Swapping residues in a minibinder against a Fusobacterium SMI1/KNR4 family protein

The starting design is a helical minibinder of 66 residues, modelled against the strands and loops of an SMI1/KNR4 family protein from Fusobacterium.

Target sequence: MVEGKKIIEIKKEIQSILKKKNELFILNNITVDIVTDTLLNYFIVFEKENYFAEIIVGKDEYAPYKFVYFDMIGGNDKIPEILYIWFDNEETTIQDIIENINKALDYFITY

Starting design: MKVKKIVLNFLRSHREENEIAAALLELYDEYGPDDEDEVLRRFKEKFPGDEEAAIYWAPFRILFYR

Modelled complex:
């Protein structure tokens, strides 16, 4: 239950970030697709031109992250690359998550 | 479905120098997109506790949605 509460809080903070950046997504022709939105799982895919980014929130048994994962992939049509990656660990605070997800999304938006 | 194409091209372009990418493509060819659980089970057996493999798995999961 304690972990579930933290996941819900993290999800709410990320939803707030997405709401605040919505105008930037539109201005930069970024499609936002909410793939999963359940109590304890939140999975969003962002797409522009030949790039995509994803946010994954929730626990996963086969994952490098504790609660939150971000990556950005794309570039050259023939040789896409991982261009950005960030995820949390046991020492990461909610404020750290907010700061790093904002930074990652800004990188994707302006890339 | 540009996102799925990007994921597949990412794996295909790295398949010859990266055994994780090669393994994912082989498993997807045999069991996907219909059986994510089987692909994950076999992938975990091949790369148990492997952080790089887990990083590759994250975007790969997109292939099983929609």
């Amino acid at each position: 239950m304690v972990e579930g509460k933290k996941i819900i809080e993290i999800k709410k903070e990320i939803q707030s970030i997405l709401k605040k950046k919505n105008e930037l997504f539109i201005l930069n022709n970024i499609t936002v697709d909410i793939v999963t939105d359940t109590l304890l799982n939140y999975f969003i895919v962002f797409e522009k031109e030949n790039y995509f980014a994803e946010i994954i929130v929730g626990k996963d048994e086969y994952a490098p992250y504790k609660f939150v994962y971000f990556d950005m992939i794309g570039g050259n049509d023939k040789i896409p690359e991982i261009l950005y990656i960030w995820f949390d660990n046991e020492e990461t605070t909610i404020q750290d998550i907010i700061e790093n997800i904002n930074k990652a999304l800004d990188y994707f938006i302006t890339y | 479905m540009k996102v799925k194409k990007i994921v597949l091209n990412f794996l295909r372009s790295h398949r010859e120098e990266n055994e994780i990418a090669a393994a994912l493509l082989e498993l997807y060819d045999e069991y996907g997109p219909d059986d994510e659980d089987e692909v994950l089970r076999r992938f975990k057996e091949k790369f148990p506790g492997d952080e790089e493999a887990a990083i590759y798995w994250a975007p790969f999961r997109i292939l099983f949605y929609r």

The binder's helix 1 lies across target F52, I73 and P80. Helix 3 and the loop after it gather around target Y62. Helix 4 reaches from that tyrosine across the strands to target F43, and the binder's tail meets target V35 and D33.

All structures and effects described here come from computation, not from experiment. Each mutant is compared with the reference, meaning the best design up to that point.

1. Problem: Binder V7 touches target F52, binder Y65 rests on target V35 and F43, and binder R66 forms a salt bridge with target D33. If we swap in V7->A, Y65->F and R66->M, does the binder hold on any differently? Solution: Yes, it is predicted to lose hold, and the starting design remains the reference. A7 and F65 keep the same partners, but M66 only grazes the target. Losing the salt bridge is a plausible cause, though the three swaps are not separated.

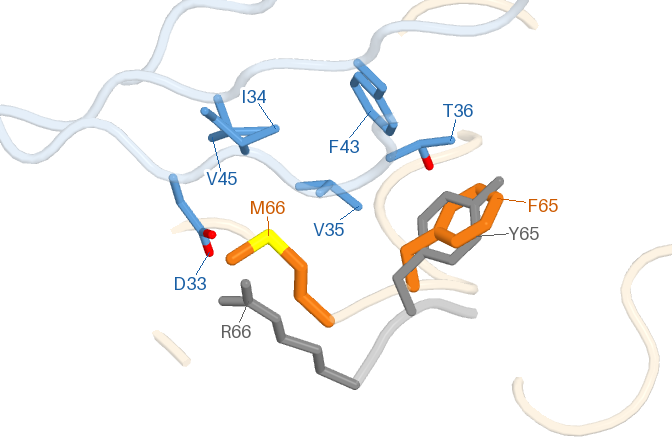
Y65->F and R66->M near target D33, V35 and F43, with old side chains in gray, new ones in orange and target residues in blue. Only one of the repeated predictions is pictured each time, with dashes for its possible hydrogen bonds; some don't hold up in repeat predictions, and the text doesn't count them.

2. Problem: Binder V3, in helix 1, sits against target V45, E47 and F52. Could V3->K give a tighter hold? Solution: No, the predicted hold is looser, and the swap is dropped. K3 keeps target V45 and F52 and forms a salt bridge with target E54, but binder I6 and V7 lose some packing. The new charge pair may not repay the cost of fitting a long, charged side chain onto a largely hydrophobic patch.

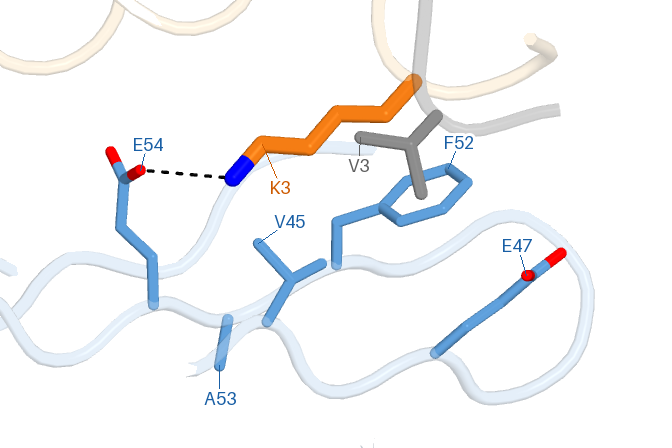
V3->K beside target V45, E47, F52 and E54.

3. Problem: Binder I6, a turn further along, contacts target N50, Y51, F52, I73 and P80. Is the I6->M mutant a stronger or weaker binder than the reference? Solution: Weaker, by prediction, so isoleucine stays. Methionine trades target Y51 for G74, and contacts shift elsewhere, with binder P59 leaving target I73 and binder I62 moving from target F52 to V35. The stiffer, branched isoleucine probably seats the helix better.

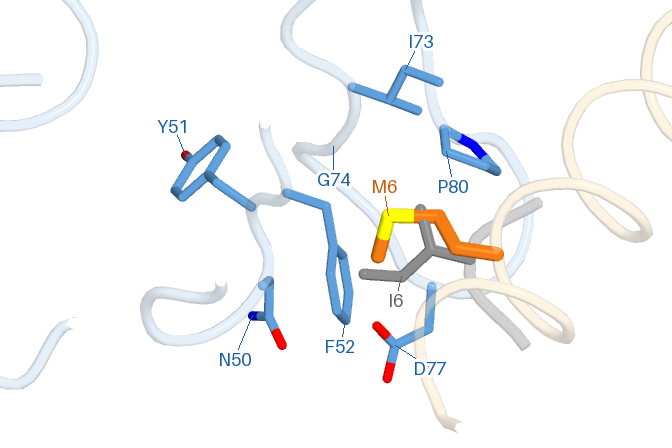
I6->M among target Y51, F52, I73, G74 and P80.

4. Problem: Binder H14, in helix 1, hydrogen-bonds to target E81. Is H14->R a swap I would regret ordering? Solution: No, it improves predicted binding, and this mutant becomes the reference. R14 hydrogen-bonds to the backbone of target P80, while binder F10 loses its contact with target E81. Arginine's reach may suit that backbone, and its charge may suit the acidic surroundings, although no salt bridge appears.

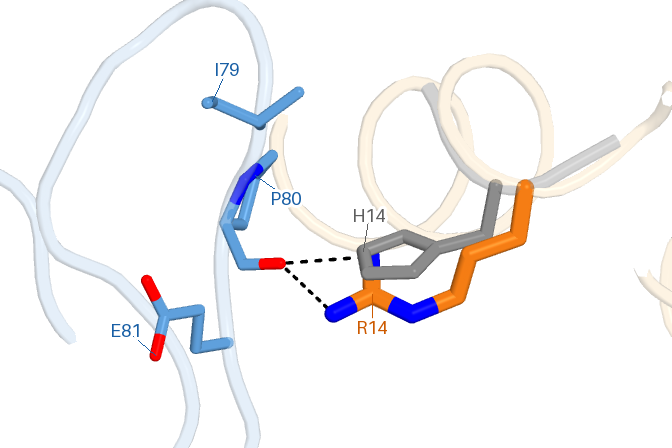
H14->R next to target I79, P80 and E81.

5. Problem: Binder E38, in helix 3, has no lasting contact with the target, and binder P59, in helix 4, lies on target I73. What is the call on E38->A with P59->Q: keep, cut or indifferent? Solution: Keep; computed binding improves, and both swaps enter the reference. Q59 retains target I73 and adds a hydrogen bond to target Y69, while A38 still has no partner. Binder I55 gains target F87 and binder I62 gains target V35, though a few other contacts go. Replacing a proline within a helix may let it settle better, but a contribution from E38->A cannot be excluded.

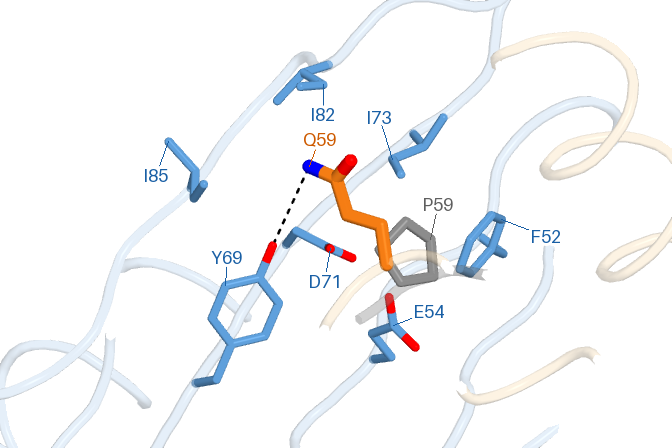
P59->Q with target Y69, D71, I73 and I82.

6. Problem: Binder V3 touches target V45, E47 and F52, binder I6 touches target F52, I73 and P80, and binder K44, in helix 3, leans on target Y62. Do V3->K, I6->Q and K44->M together tend to improve or spoil binding? Solution: They are predicted to spoil it badly, and none is kept. K3 pairs with target D71, Q6 loses target I73, and M44 lies against target E61 and Y62. Binder K2 also loses its hydrogen bonds to target E49 and N50. Two long polar side chains on the hydrophobic face of helix 1 are a likely burden, especially as V3->K is unfavorable alone.

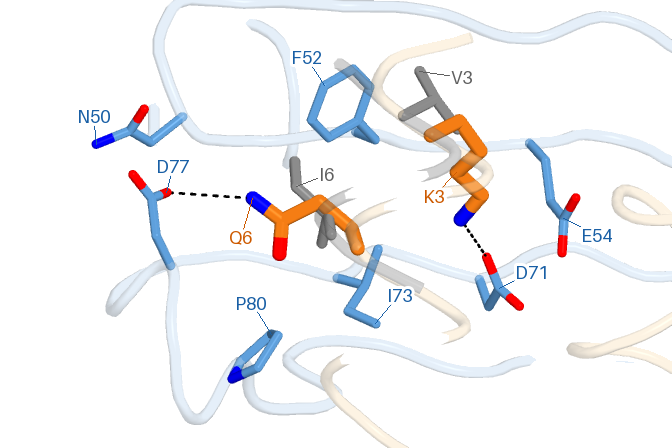
V3->K and I6->Q near target F52, D71, I73 and P80.

7. Problem: Binder R14 bonds to the backbone of target P80, and binder A54, in helix 4, tucks against target Y62, A63 and P64. With R14->W and A54->V swapped in, does the binder hold on any differently? Solution: Yes, its predicted hold is far poorer, and the reference stands. The mutant cannot be placed reliably on the target, so its contacts are unknown. Valine may crowd the target loop, and tryptophan may be unable to replace arginine's hydrogen bond; either or both could be responsible.

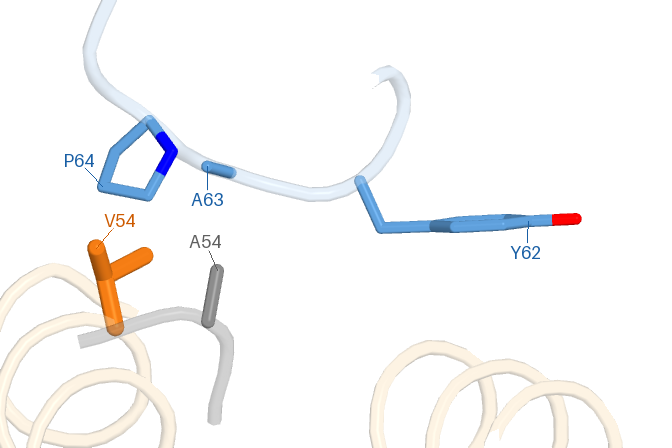
A54->V against target Y62, A63 and P64.

8. Problem: Binder K2, early in helix 1, hydrogen-bonds to target N50 and the backbone of target E49. Binder R14 bonds to the backbone of target P80, and binder I62, in helix 4, covers target V35, F43 and V45. Is the mutant with K2->G, R14->Y and I62->L stronger or weaker than the reference? Solution: Much weaker, as computed, and it is set aside. No trustworthy bound arrangement emerges. Glycine removes a side chain and tends to loosen helices, tyrosine lacks arginine's charge, and leucine branches differently from isoleucine, but the loss cannot be assigned to any one of them.

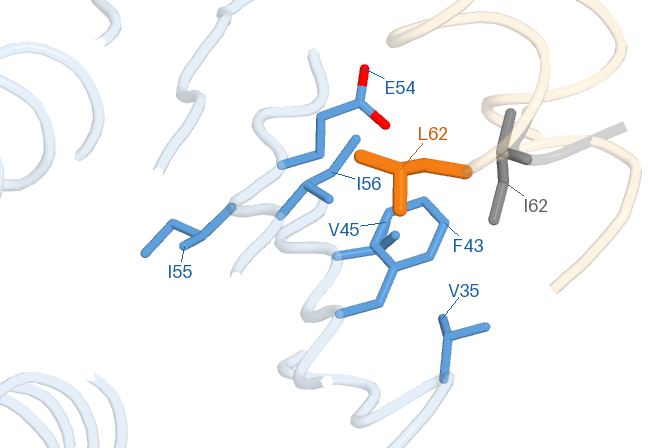
I62->L, laid onto the reference's pose, near target V35, F43 and V45.

9. Problem: Binder V3 still lies against target V45, E47 and F52. Would I regret ordering V3->S? Solution: Not really; predicted binding is about unchanged, and the reference keeps valine. Serine gives up target V45 but stays on F52 and hydrogen-bonds to target E47 through both its side chain and its backbone. Binder K2 loses its bond to target N50. The gains and losses appear to cancel, suggesting that a small polar residue fits here more easily than a long charged one.

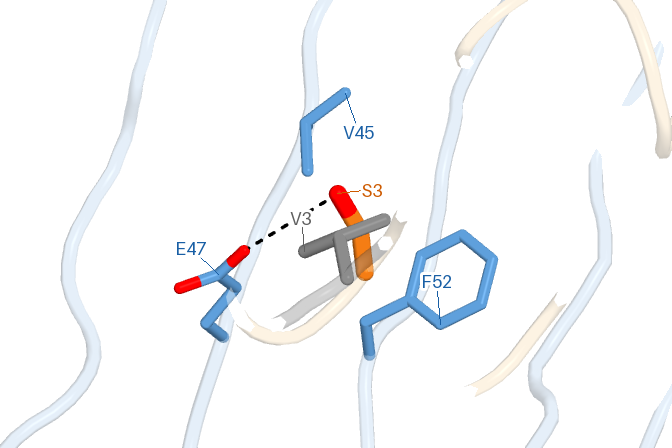
V3->S beside target V45, E47 and F52.

10. Problem: Binder K2 bonds to target E49 and N50, and binder D50, in a loop, only brushes target Y62. Binder R61, in helix 4, makes a salt bridge with target D60 and a hydrogen bond to target Y65. Keep, cut or indifferent on K2->I, D50->A and R61->Y? Solution: Cut; predicted binding worsens greatly. The modelling finds no convincing placement for this mutant. Removing polar links at two separate parts of the interface is a reasonable explanation, although each swap's share is unknown.

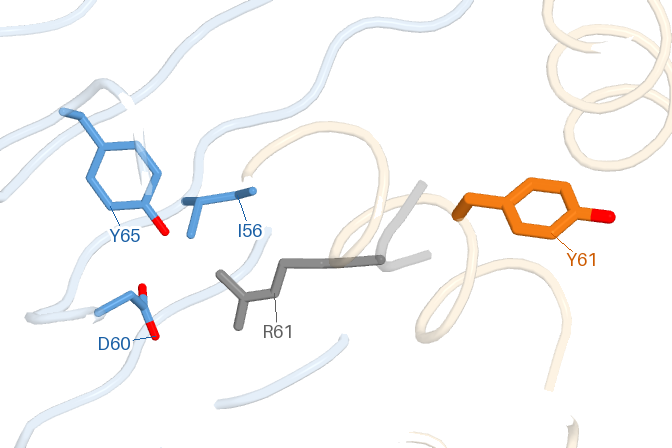
R61->Y, laid onto the reference's pose, near target I56, D60 and Y65.

11. Problem: The methyl group of binder A54 nestles against target Y62, A63 and P64. Could you tell me whether A54->W tends to improve or spoil binding? Solution: It is expected to spoil it severely, so alanine stays. There is no dependable model of the new contacts, but here a single swap is responsible. Helix 4 probably approaches the target loop too closely to admit a large ring, which also fits the poor result of the mutant containing A54->V.

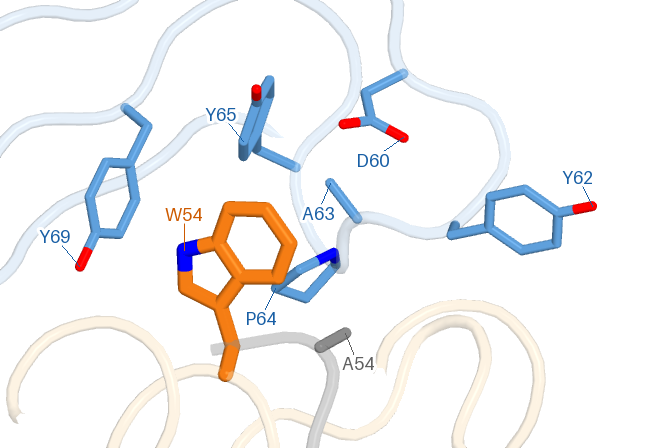
A54->W with target Y62, A63, P64 and Y69.

12. Problem: Binder I62 rests on the strand residues V35, F43 and V45 of the target. If we swap in I62->K, does the hold change? Solution: Yes, the predicted hold falls sharply, and isoleucine is retained. The binder's position on the target becomes uncertain. Lysine would bring a charge onto three hydrophobic side chains, and the likely cost is shedding water from that charge while giving up isoleucine's packing.

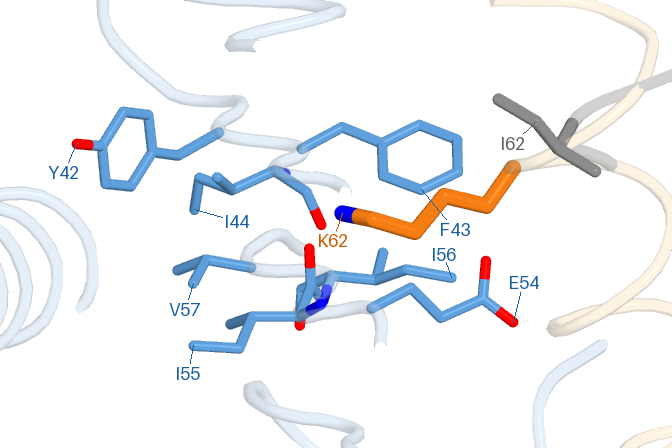
I62->K, laid onto the reference's pose, near target F43, E54 and I56.

13. Problem: Binder M1, at the chain's start, hardly reaches target D33. Binder V3 touches target V45, E47 and F52, and binder Q59 bonds to target Y69 while lying on target I73. Could M1->R, V3->S and Q59->I give a tighter hold? Solution: Yes, the modelled hold is tighter, and all three swaps join the reference. R1 forms a salt bridge with target D33, S3 again bonds to target E47, and I59 forgoes the hydrogen bond to sit against target I73 and I82. Since V3->S alone is about neutral, the gain plausibly comes from the new charge pair, the added hydrophobic packing or both.

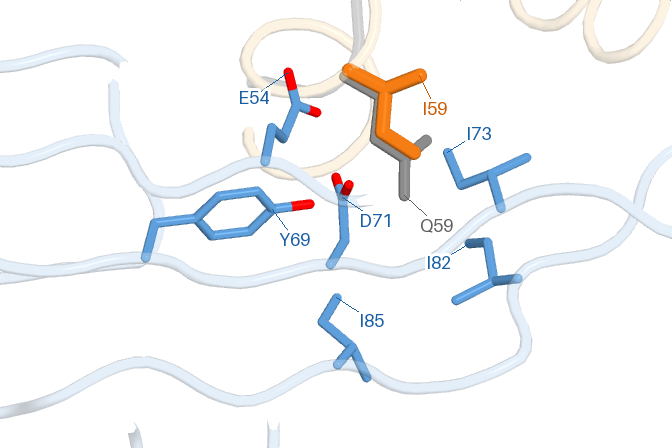
Q59->I among target Y69, I73 and I82.

14. Problem: Binder K44 pairs with target E61 and leans on target Y62, which binder A53 in helix 4 just skims. Binder I59 contacts target I73 and I82. Do K44->Y, A53->S and I59->R make a stronger or weaker binder? Solution: A far weaker one, by prediction, so the reference is unchanged. R59 keeps the packing and adds a hydrogen bond to target Y69 and a salt bridge with target D71. Y44 loses target E61 but bonds to the backbone of target Y62, and S53 has no stable partner. Meanwhile binder F43, F47 and W57 all let go of target Y62. Opening that cluster probably outweighs the new bonds, though which swap opens it is unclear.

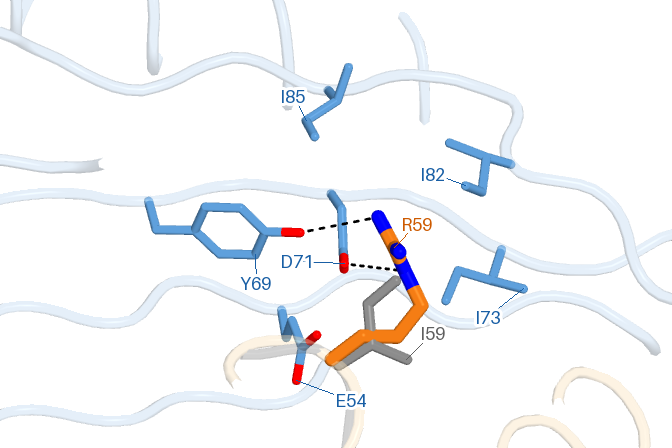
I59->R with target Y69, D71, I73 and I82.

15. Problem: Binder F10, in helix 1, spans target P80 and I82. Is the F10->V mutant stronger or weaker than the reference? Solution: Weaker in the computation, and phenylalanine stays. Valine reaches only target P80. Binder R14 now touches target I82, but binder N9 and R14 lose their hydrogen bonds to the target backbone, and binder I6 leaves target P80. The large ring seems to help position its neighbors along this loop.

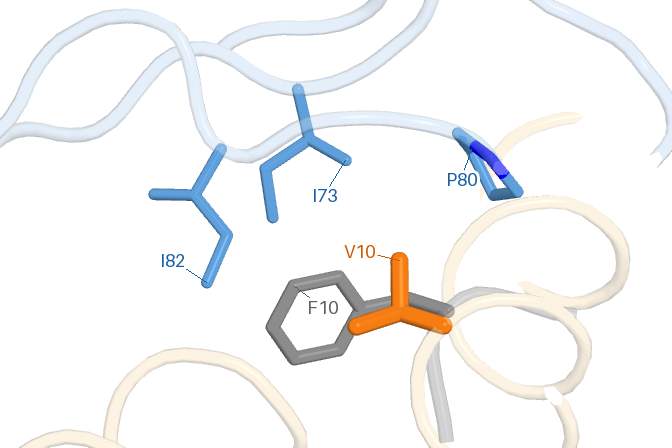
F10->V near target I73, P80 and I82.

16. Problem: Binder N9, in helix 1, touches target P80 and hydrogen-bonds to the backbone of target D77. Is N9->M something I would regret ordering? Solution: Not really; expected binding is about the same, and the reference keeps asparagine. Methionine lies along target K78 and P80, and binder F10 regains target E81. The extra packing apparently makes up for the missing hydrogen bond.

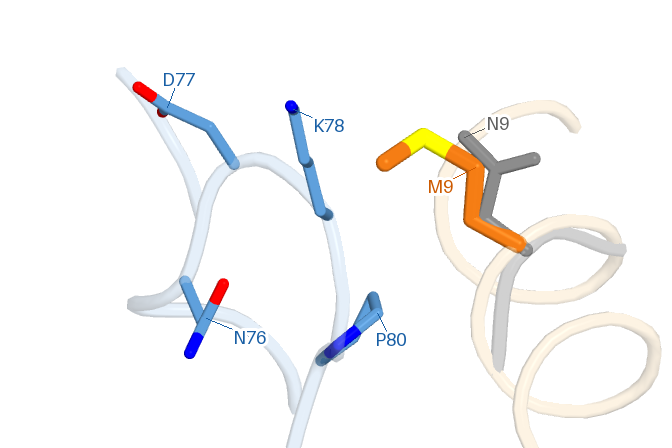
N9->M beside target D77, K78 and P80.

The best design overall is mutant 13, which is predicted to bind far better than the start. It carries M1->R, V3->S, H14->R, E38->A and P59->I, the last by way of glutamine.

Final design: RKSKKIVLNFLRSRREENEIAAALLELYDEYGPDDEDAVLRRFKEKFPGDEEAAIYWAIFRILFYR

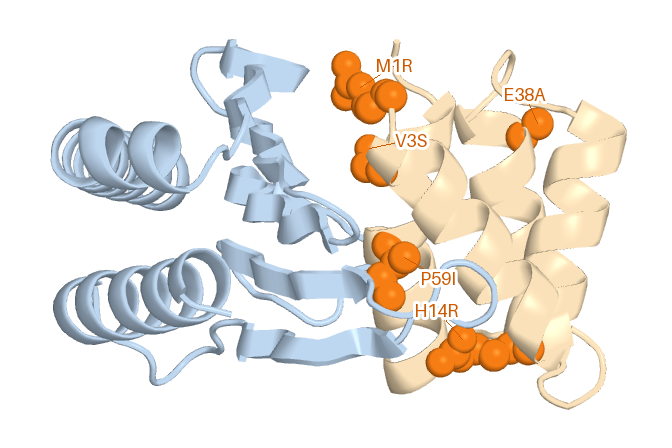
The whole final complex, with the target in pale blue, the binder in pale orange and the side chains that differ from the start as orange spheres.

The predictions favor a binder that covers the target's hydrophobic surface with well-fitted side chains. In helix 1, these are I6 on target F52 and I73, and the ring of F10 on target P80 and I82. In helix 4, they are a small A54 against the target loop at A63 and P64, and a hydrophobic I62 on target V35, F43 and V45. Isoleucine also appears to suit binder position 59, though it is tested only alongside other swaps. Binder L40, F43, K44, F47 and W57 surround target Y62, and that cluster looks worth preserving.

Around this core, the favored design sets binder R1, K44 and R61 opposite target D33, E61 and D60, respectively, and uses K2 and R14 to bond to the target backbone. Binder position 3 accepts valine or serine, and position 9 accepts asparagine or methionine. The predictions argue against lysine at binder positions 3 and 62, methionine at 6, a small residue such as valine at 10, and bulk at 54. They also suggest that a new salt bridge is a poor trade when it comes with a loss of the surrounding packing.